# A helical minibinder against an NAD(P)-binding domain

The starting design is a 66-residue, three-helix minibinder that rests mainly through its first and third helices on an NAD(P)-binding domain-containing protein from Bilateria. Every structure and outcome described here comes from computation, and none from an assay.

Target sequence, possibly one domain of the protein: MKIALLGATGPSGLQVVKEALARGHVITALVRNPEKLTEKHERLKVVTANMYDADEMAPHFEGQDAVLSCLGTSPSWFSIWTITFYTDTAKPIVEAMRKAKVSRLVFMASWYTKYDRSDPFIINWVLKPLFLGQSLHNMGQMEDYLDQECADIAYTSVRPPQLVDTDTSGKPVLAEVSQSIRSPGKRFVCCRRDVARFMLDAAEKREYIRKCVAIASG

Starting binder: GKVKDLAKLFFDYMKKREENPDMDPDDAFKEFMKEKSGSLVDKYKDELEKYGRNAFNQTYNLKRGQ

Predicted structure:
Amino acid sequence: MKIALLGATGPSGLQVVKEALARGHVITALVRNPEKLTEKHERLKVVTANMYDADEMAPHFEGQDAVLSCLGTSPSWFSIWTITFYTDTAKPIVEAMRKAKVSRLVFMASWYTKYDRSDPFIINWVLKPLFLGQSLHNMGQMEDYLDQECADIAYTSVRPPQLVDTDTSGKPVLAEVSQSIRSPGKRFVCCRRDVARFMLDAAEKREYIRKCVAIASG
Amino acid sequence: GKVKDLAKLFFDYMKKREENPDMDPDDAFKEFMKEKSGSLVDKYKDELEKYGRNAFNQTYNLKRGQ
Repeated sequence: MKIALLGATGPSGLQVVKEALARGHVITALVRNPEKLTEKHERLKVVTANMYDADEMAPHFEGQDAVLSCLGTSPSWFSIWTITFYTDTAKPIVEAMRKAKVSRLVFMASWYTKYDRSDPFIINWVLKPLFLGQSLHNMGQMEDYLDQECADIAYTSVRPPQLVDTDTSGKPVLAEVSQSIRSPGKRFVCCRRDVARFMLDAAEKREYIRKCVAIASG
Repeated sequence: GKVKDLAKLFFDYMKKREENPDMDPDDAFKEFMKEKSGSLVDKYKDELEKYGRNAFNQTYNLKRGQ
């Protein structure tokens, strides 16, 4: 496949680059600072582009089979400020995709982006309201924007739990169209290579189109 | 109340994770449950074991970004 990738300088994006190259794919990595991406490969093209500028991205999306995004931000602990990063980046990406006539988008979000009454009390009434509500809310707004305003975009929202840097076991990545993998008492992490494996599988197999999918390492 | 108690427990867990950045997240949570013998851990033990491990680790991870 020919893949345009955003967030390639981040730890999860780097795993997408490595996994995609290992699978024989052709990758165009759109980055702000190309010296931060030191991976070299004949099937890896690194381009400088502003992720907020659809006109800069669109030429690099032309002829791609899919756009993958590992963009994220790190909020401060006690921030009361509204976070708009996820919607502010999603809109130019969609505009660039429309200009380039590319419809397949696979992107990272998180467990618990939306309100669900059945989610754990700790999540709904403690951690989201006090620590994470702005970030998760904006991820949920990004998912809503894609679903409600972008009928022409075949998106998949990939929702991981705690990310870890351990290598994959090679077992199938657990997946559930839900807020989380719902098994009380079970321990869940996702290694970053398994995020990459799942995102690439979803793009290759055209799975979970217009779905938000909770994942975890098997 | 319950909200305040669980928020305090998470704040204490964050501190453990920051003091032990190389520790496996699951091991860190297990040690937290054993070492933090304050009444709050025991009071909420069942909920912490069912949901708290994943919830606390996910929240800590999102603070650090993707």

On helix 1, binder Val3, Leu6, Phe10, Phe11 and Met14 cover a hydrophobic target surface that includes Trp77, Phe121, Leu127 and Phe131. On helix 2, binder Asp26 forms a salt bridge with target Arg187. Helix 3 mixes nonpolar and polar contacts: its Phe56 lies against target Ile122 and Leu127, while its Gln58 hydrogen-bonds to target Ser110.

Each candidate is made from the incumbent, the best design so far, and compared with it. All substitutions are in the binder.

## p.Tyr51Trp/p.Asn54Trp/p.Gln66Leu

In this binder, p.Tyr51Trp/p.Asn54Trp/p.Gln66Leu is predicted to reduce binding. In the incumbent, Tyr51 touches target Pro120 and Pro184, Asn54 hydrogen-bonds to the target backbone at Lys186 and Phe188, and Gln66 does so at Ala109. Losing those bonds may matter, but the candidate cannot be placed reliably and no substitution can be singled out. The starting design stays.

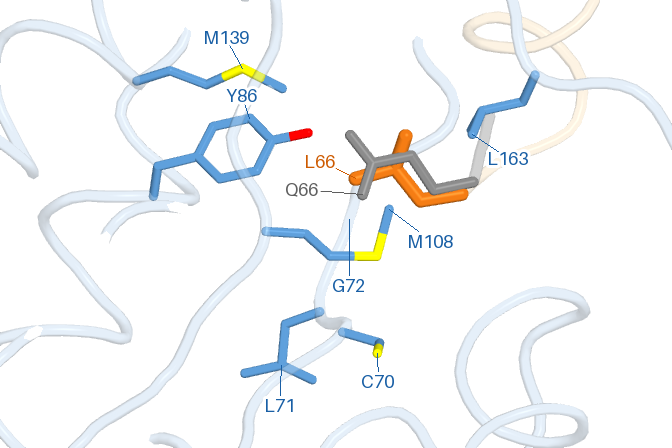
The p.Gln66Leu site near target Met108, Met139 and Leu163, with the old side chain gray, the new one orange and target residues blue. Throughout, dashed lines are the polar contacts of just the one model drawn; the description keeps to bonds found in a majority of the models.

## p.Lys30Glu/p.Glu47Phe/p.Leu48Lys

Binding-wise, the p.Lys30Glu/p.Glu47Phe/p.Leu48Lys variant is predicted to be essentially unchanged. The binder adopts a different pose, with positions 47 and 48 meeting target Phe121 instead of Ile122. Binder position 30 makes no lasting contact in either form. One hydrophobic neighbor seems to be traded for another, and the substitutions are not kept.

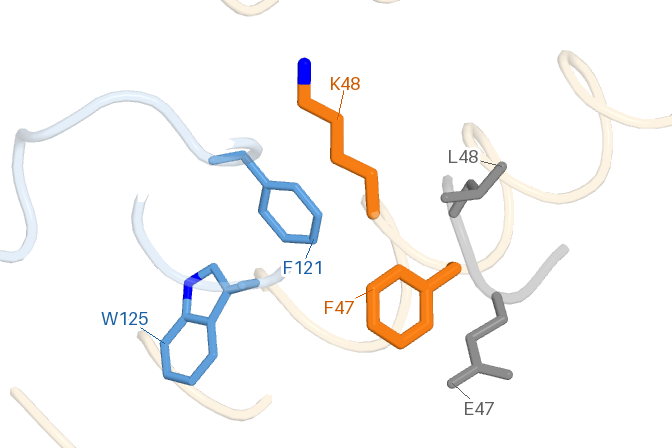
The p.Glu47Phe/p.Leu48Lys sites near target Phe121 and Trp125, with the old binder superimposed on the new pose.

## p.Glu49Lys/p.Ala55Phe/p.Arg64Leu

Under p.Glu49Lys/p.Ala55Phe/p.Arg64Leu, computed affinity goes down sharply. In the incumbent, Glu49 grazes target Gly185, Ala55 sits against target Ile123, and the backbone of Arg64 hydrogen-bonds to target Ser74. A ring replacing alanine's methyl could crowd the interface, but no dependable pose emerges to test this. The set is dropped.

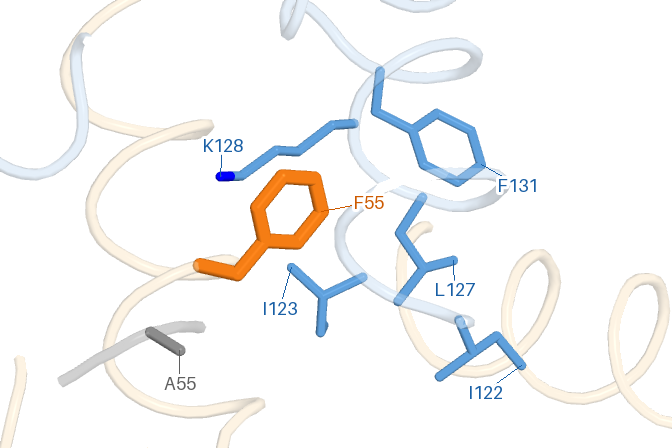
The p.Ala55Phe site with target Ile122, Ile123 and Leu127.

## p.Gln58Phe

With p.Gln58Phe, the design is predicted to be a better binder than the incumbent. Glutamine hydrogen-bonds to target Ser110 and touches Pro161. Phenylalanine gives up the bond and nestles among target Trp111, Tyr112, Leu132, Pro161 and Gln162. This largely aromatic and aliphatic pocket apparently gains more from a buried ring than from an amide. The candidate becomes the incumbent.

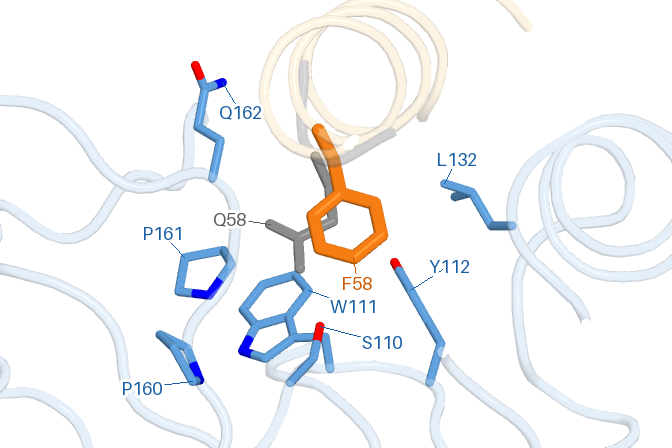
The p.Gln58Phe site with target Ser110, Trp111, Tyr112 and Pro161.

## p.Asn54Asp

In this binder, p.Asn54Asp does not appreciably alter predicted binding. Hydrogen bonds to the target backbone at Lys186 and Phe188 give way to a salt bridge with target Arg187, which also ends up near the like-charged binder Arg53. Gains and losses plausibly cancel, and the incumbent keeps asparagine.

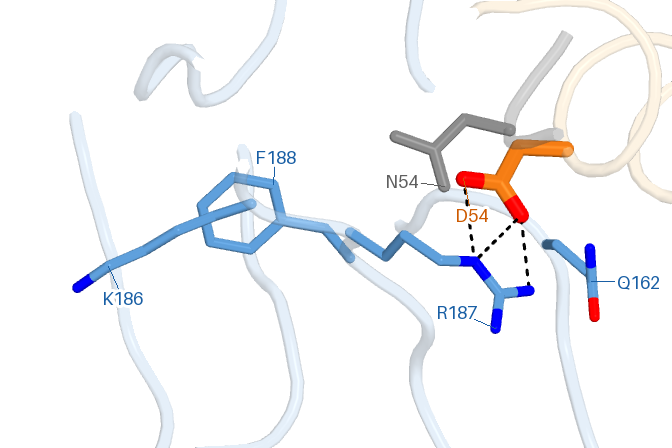
The p.Asn54Asp site with target Lys186, Arg187 and Phe188.

## p.Phe56Leu

Binding-wise, the p.Phe56Leu variant is modelled as impaired. Phenylalanine spans target Ile122 and Leu127, whereas leucine reaches only Ile122. The smaller side chain probably covers too little of this patch, despite being hydrophobic. Phenylalanine stays.

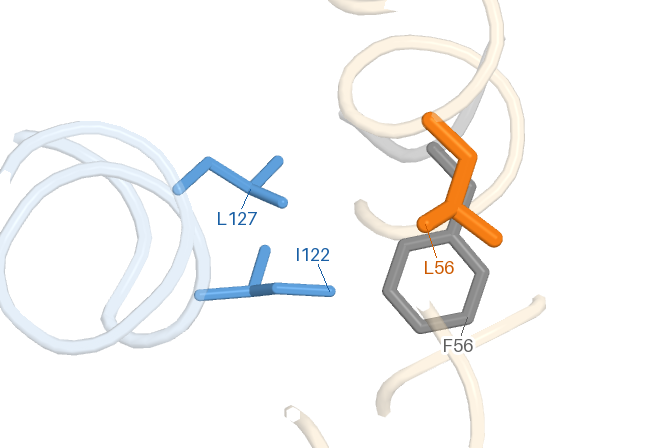
The p.Phe56Leu site with target Ile122 and Leu127.

## p.Phe58Asn

Under p.Phe58Asn, predicted affinity falls steeply, and the binder has no well-defined placement. A short polar amide presumably cannot fill the space between target Trp111, Tyr112 and Leu132, consistent with the ring's advantage over glutamine. The incumbent stands.

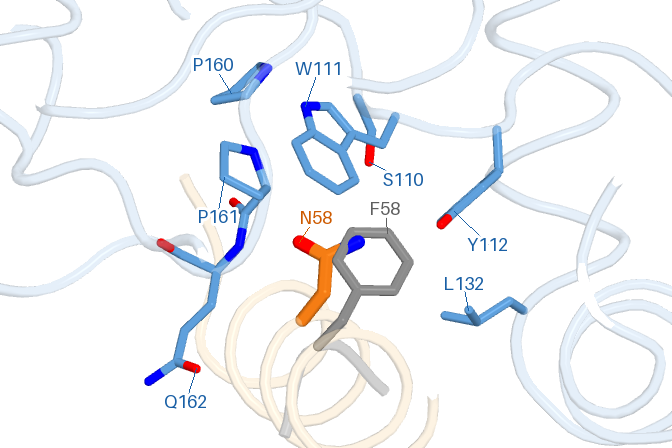
The p.Phe58Asn site with target Trp111, Tyr112 and Leu132.

## p.Val3Trp/p.Phe10Leu/p.Lys50Thr

With p.Val3Trp/p.Phe10Leu/p.Lys50Thr, the design is expected to be a far poorer binder than the incumbent. Beforehand, binder Val3 touches target Phe121, Phe10 lies against target Trp77, Leu127 and Phe131, and Lys50 shares a backbone hydrogen bond with target Gly185. Resizing the helix 1 side chains may spoil their fit, but the new pose is too uncertain to tell. None is carried forward.

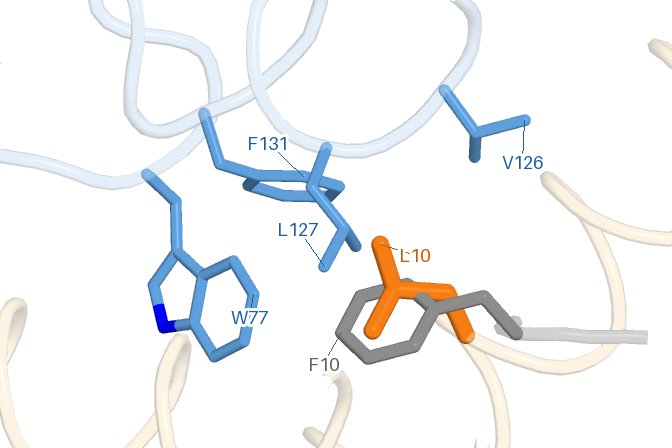
The p.Phe10Leu site with target Trp77, Leu127 and Phe131.

## p.Thr59Val

In this binder, p.Thr59Val reduces computed binding. Replacing the hydroxyl with a methyl preserves contact with target Leu127 and Leu132 but not Phe131. Binder Phe58 also loses touch with target Leu132 and Gln162. The cost may therefore lie partly in how the neighboring ring is seated, and valine is not adopted.

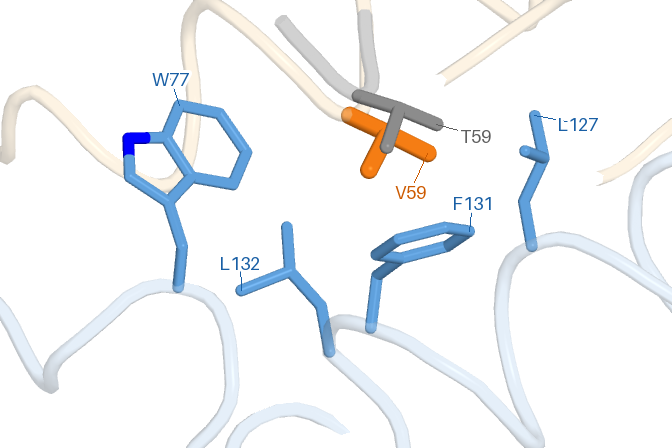
The p.Thr59Val site with target Leu127, Phe131 and Leu132.

## p.Lys63Leu

Placing p.Lys63Leu in the binder gives better predicted binding than the incumbent's. Lysine leans on target Trp77 and hydrogen-bonds to the target backbone at Ser76 and Phe131. Leucine forfeits those bonds and fits against target Trp77, Phe131 and Leu132. Such a greasy cluster likely suits a hydrocarbon better than a charge, which is costly to strip of water. The new incumbent carries both Phe58 and Leu63.

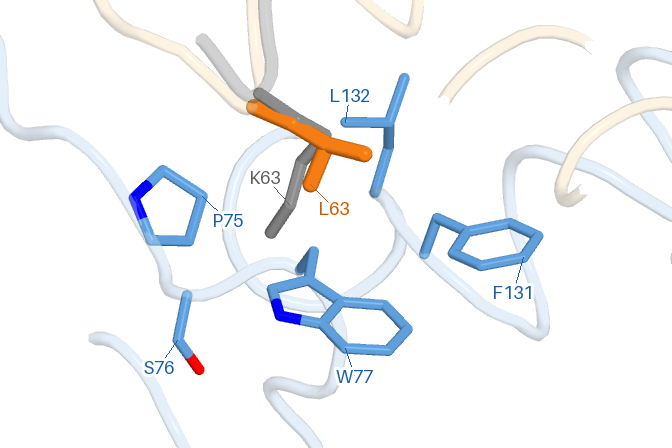
The p.Lys63Leu site with target Trp77, Phe131 and Leu132.

## p.Glu49Gln/p.Arg53Ser/p.Phe56Thr

Binding-wise, the p.Glu49Gln/p.Arg53Ser/p.Phe56Thr variant is predicted to be severely impaired, and it finds no convincing pose. In the incumbent, Glu49 is peripheral, while Arg53 hydrogen-bonds to the backbone of target Gly185 and rests on target Arg187. Removing binder Phe56 from target Ile122 and Leu127 is a plausible contributor, given the leucine result there, but its share is unknown. The set is discarded.

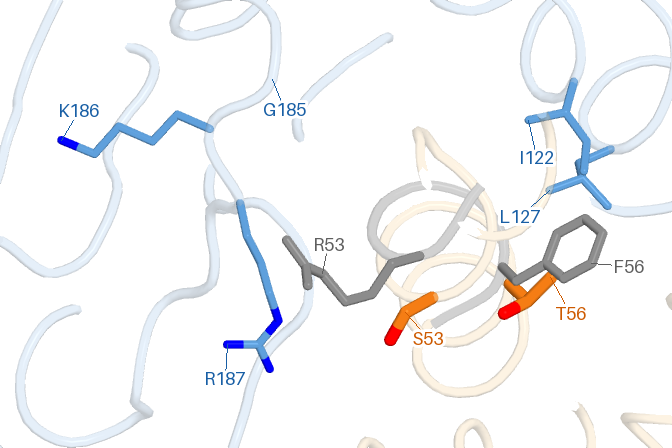
The p.Arg53Ser/p.Phe56Thr sites with target Ile122, Leu127, Gly185 and Arg187.

## p.Phe11Met/p.Asp26Trp/p.Phe58Tyr

Under p.Phe11Met/p.Asp26Trp/p.Phe58Tyr, modelled affinity drops greatly. The candidate takes a ring away from target Trp77, Phe78 and Phe131, removes the charge paired with target Arg187, and adds a hydroxyl to the pocket-filling ring. Any of these could hurt, and there is no trustworthy pose to distinguish them. The incumbent remains.

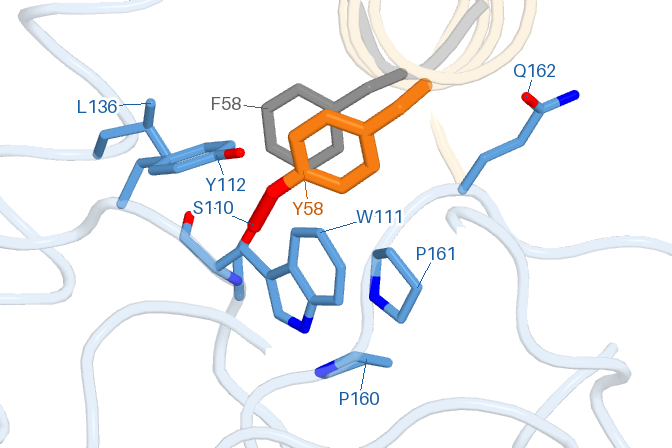
The p.Phe58Tyr site with target Trp111, Tyr112 and Leu136.

## p.Pro25Asn

With p.Pro25Asn, the design is predicted to be a poorer binder than the incumbent. Proline only brushes target Gln162, and asparagine only brushes Gln162 and Val164, so local contacts explain little. Elsewhere, binder Glu47 and Asn61 lose hydrogen bonds to the target backbone. Proline, whose rigidity may help set the binder's shape, is retained.

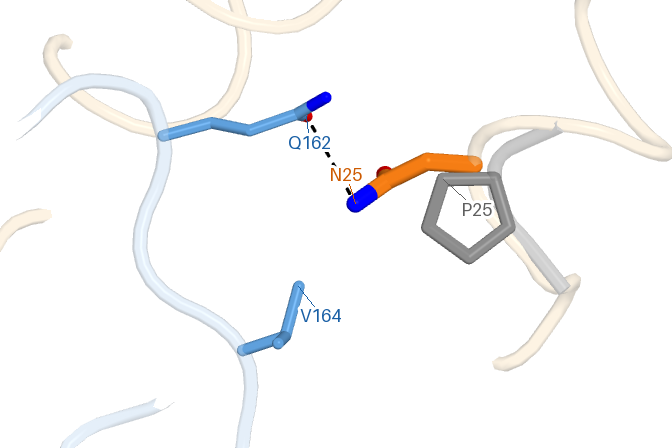
The p.Pro25Asn site with target Gln162 and Val164.

## p.Ser37Ala/p.Asn54Asp/p.Thr59Gly

In this binder, p.Ser37Ala/p.Asn54Asp/p.Thr59Gly boosts predicted binding. Loop position 37 has no persistent target contact before or after. Binder Asp54 exchanges asparagine's bonds to the target backbone for a hydrogen bond to target Gln162 and a salt bridge with Arg187. Binder Gly59 merely skims target Leu132, where threonine rests on both Leu127 and Leu132, and binder Ala7 and Lys15 now reach target Phe131 and Trp77, respectively.

Removing a branched side chain may let the helices settle differently. Since p.Asn54Asp alone is neutral in an earlier incumbent and the others are not tested singly, the credit belongs to the set. All three substitutions enter the incumbent.

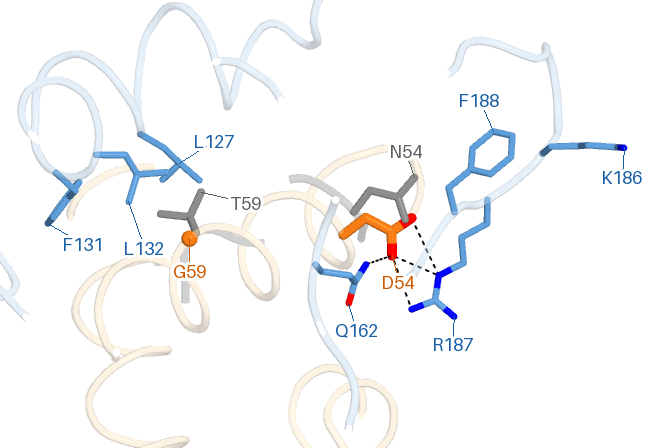
The p.Asn54Asp/p.Thr59Gly sites with target Leu127, Leu132, Gln162 and Arg187.

## p.Gln66Tyr

Binding-wise, the p.Gln66Tyr variant is computed to be about the same. Tyrosine keeps glutamine's contacts with target Met108 and Leu163, adds Gly72 and Met139, and hydrogen-bonds to the backbone of target Ala109. Binder Leu63, however, leaves target Trp77 and Phe131, which may offset the gain. Glutamine stays.

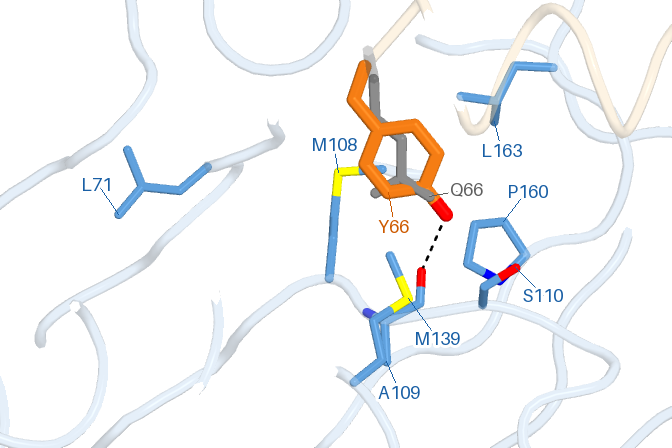
The p.Gln66Tyr site with target Met108, Ala109, Met139 and Leu163.

## p.Phe11Met/p.Phe58Val/p.Arg64Asn

Under p.Phe11Met/p.Phe58Val/p.Arg64Asn, expected affinity goes far down. Binder Val58 still touches target Tyr112 and Gln162 but loses Trp111, Leu132, Leu136 and Pro161. Binder position 11 shifts from target Trp77 to Phe78 and Phe131, while position 64 keeps its backbone bond to target Ser74. The underfilled pocket is the likeliest cause, though it is not isolated. The incumbent holds.

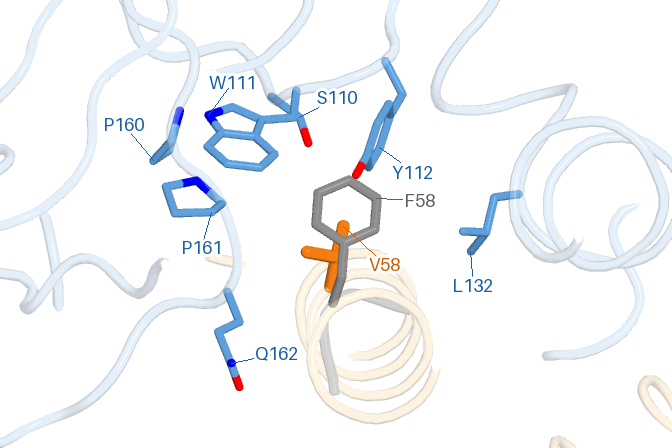
The p.Phe58Val site with target Trp111, Tyr112, Leu132 and Gln162.

## p.Ala55Phe

With p.Ala55Phe alone, the design is modelled as a poorer binder than the incumbent. The ring keeps alanine's contacts with target Ile122 and Ile123 and adds Pro120. However, binder Lys15 and Glu18 come away from target Trp77, and binder Arg53 no longer rests on target Arg187. The added bulk may shift the binder as a whole, so alanine is kept.

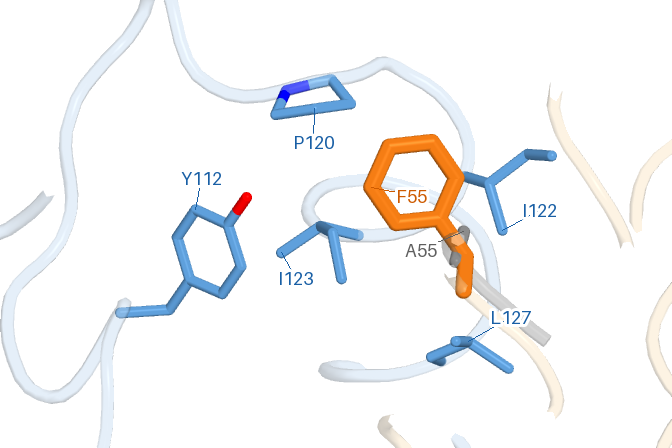
The p.Ala55Phe site with target Pro120, Ile122 and Ile123.

## The final design

The best design overall is p.Ser37Ala/p.Asn54Asp/p.Gln58Phe/p.Thr59Gly/p.Lys63Leu. It is predicted to bind far better than the starting design, and its interface is modelled with confidence.

Final binder: GKVKDLAKLFFDYMKKREENPDMDPDDAFKEFMKEKAGSLVDKYKDELEKYGRDAFNFGYNLLRGQ

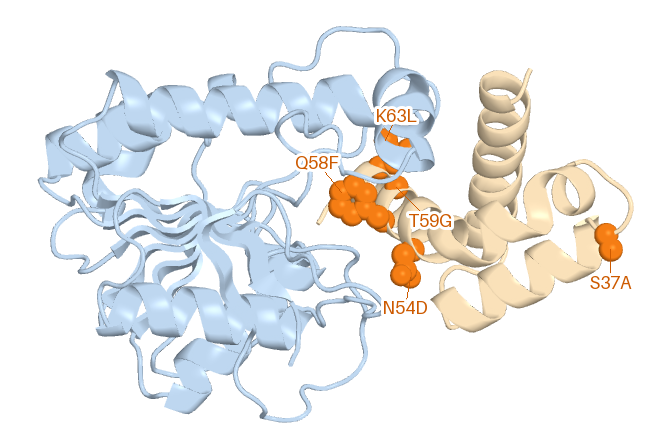
The whole final complex, with the target pale blue, the binder pale orange and side chains that differ from the start as orange spheres.

## What this target wants from a binder

The predictions favor an interface carried by helix 3, with hydrophobic side chains of well-matched size. Binder position 58 does best with phenylalanine in the pocket lined by target Trp111, Tyr112, Leu132 and Pro161. Position 56 prefers phenylalanine across target Ile122 and Leu127, and position 63 prefers leucine against target Trp77, Phe131 and Leu132. Small residues suit the positions in between and alongside: alanine at 55 and, as part of a combination, glycine at 59.

The favored design also keeps Phe10 and Phe11 on the target's hydrophobic surface and places Asp26 and Asp54 beside target Arg187, although no single substitution shows these to be essential. The predictions disfavor short or polar residues at binder position 58, a smaller side chain at 56, a bulky ring at 55, valine at 59 and asparagine in place of Pro25. Extra contact at one position, as at 55 or 66, need not improve predicted binding when contacts elsewhere are lost.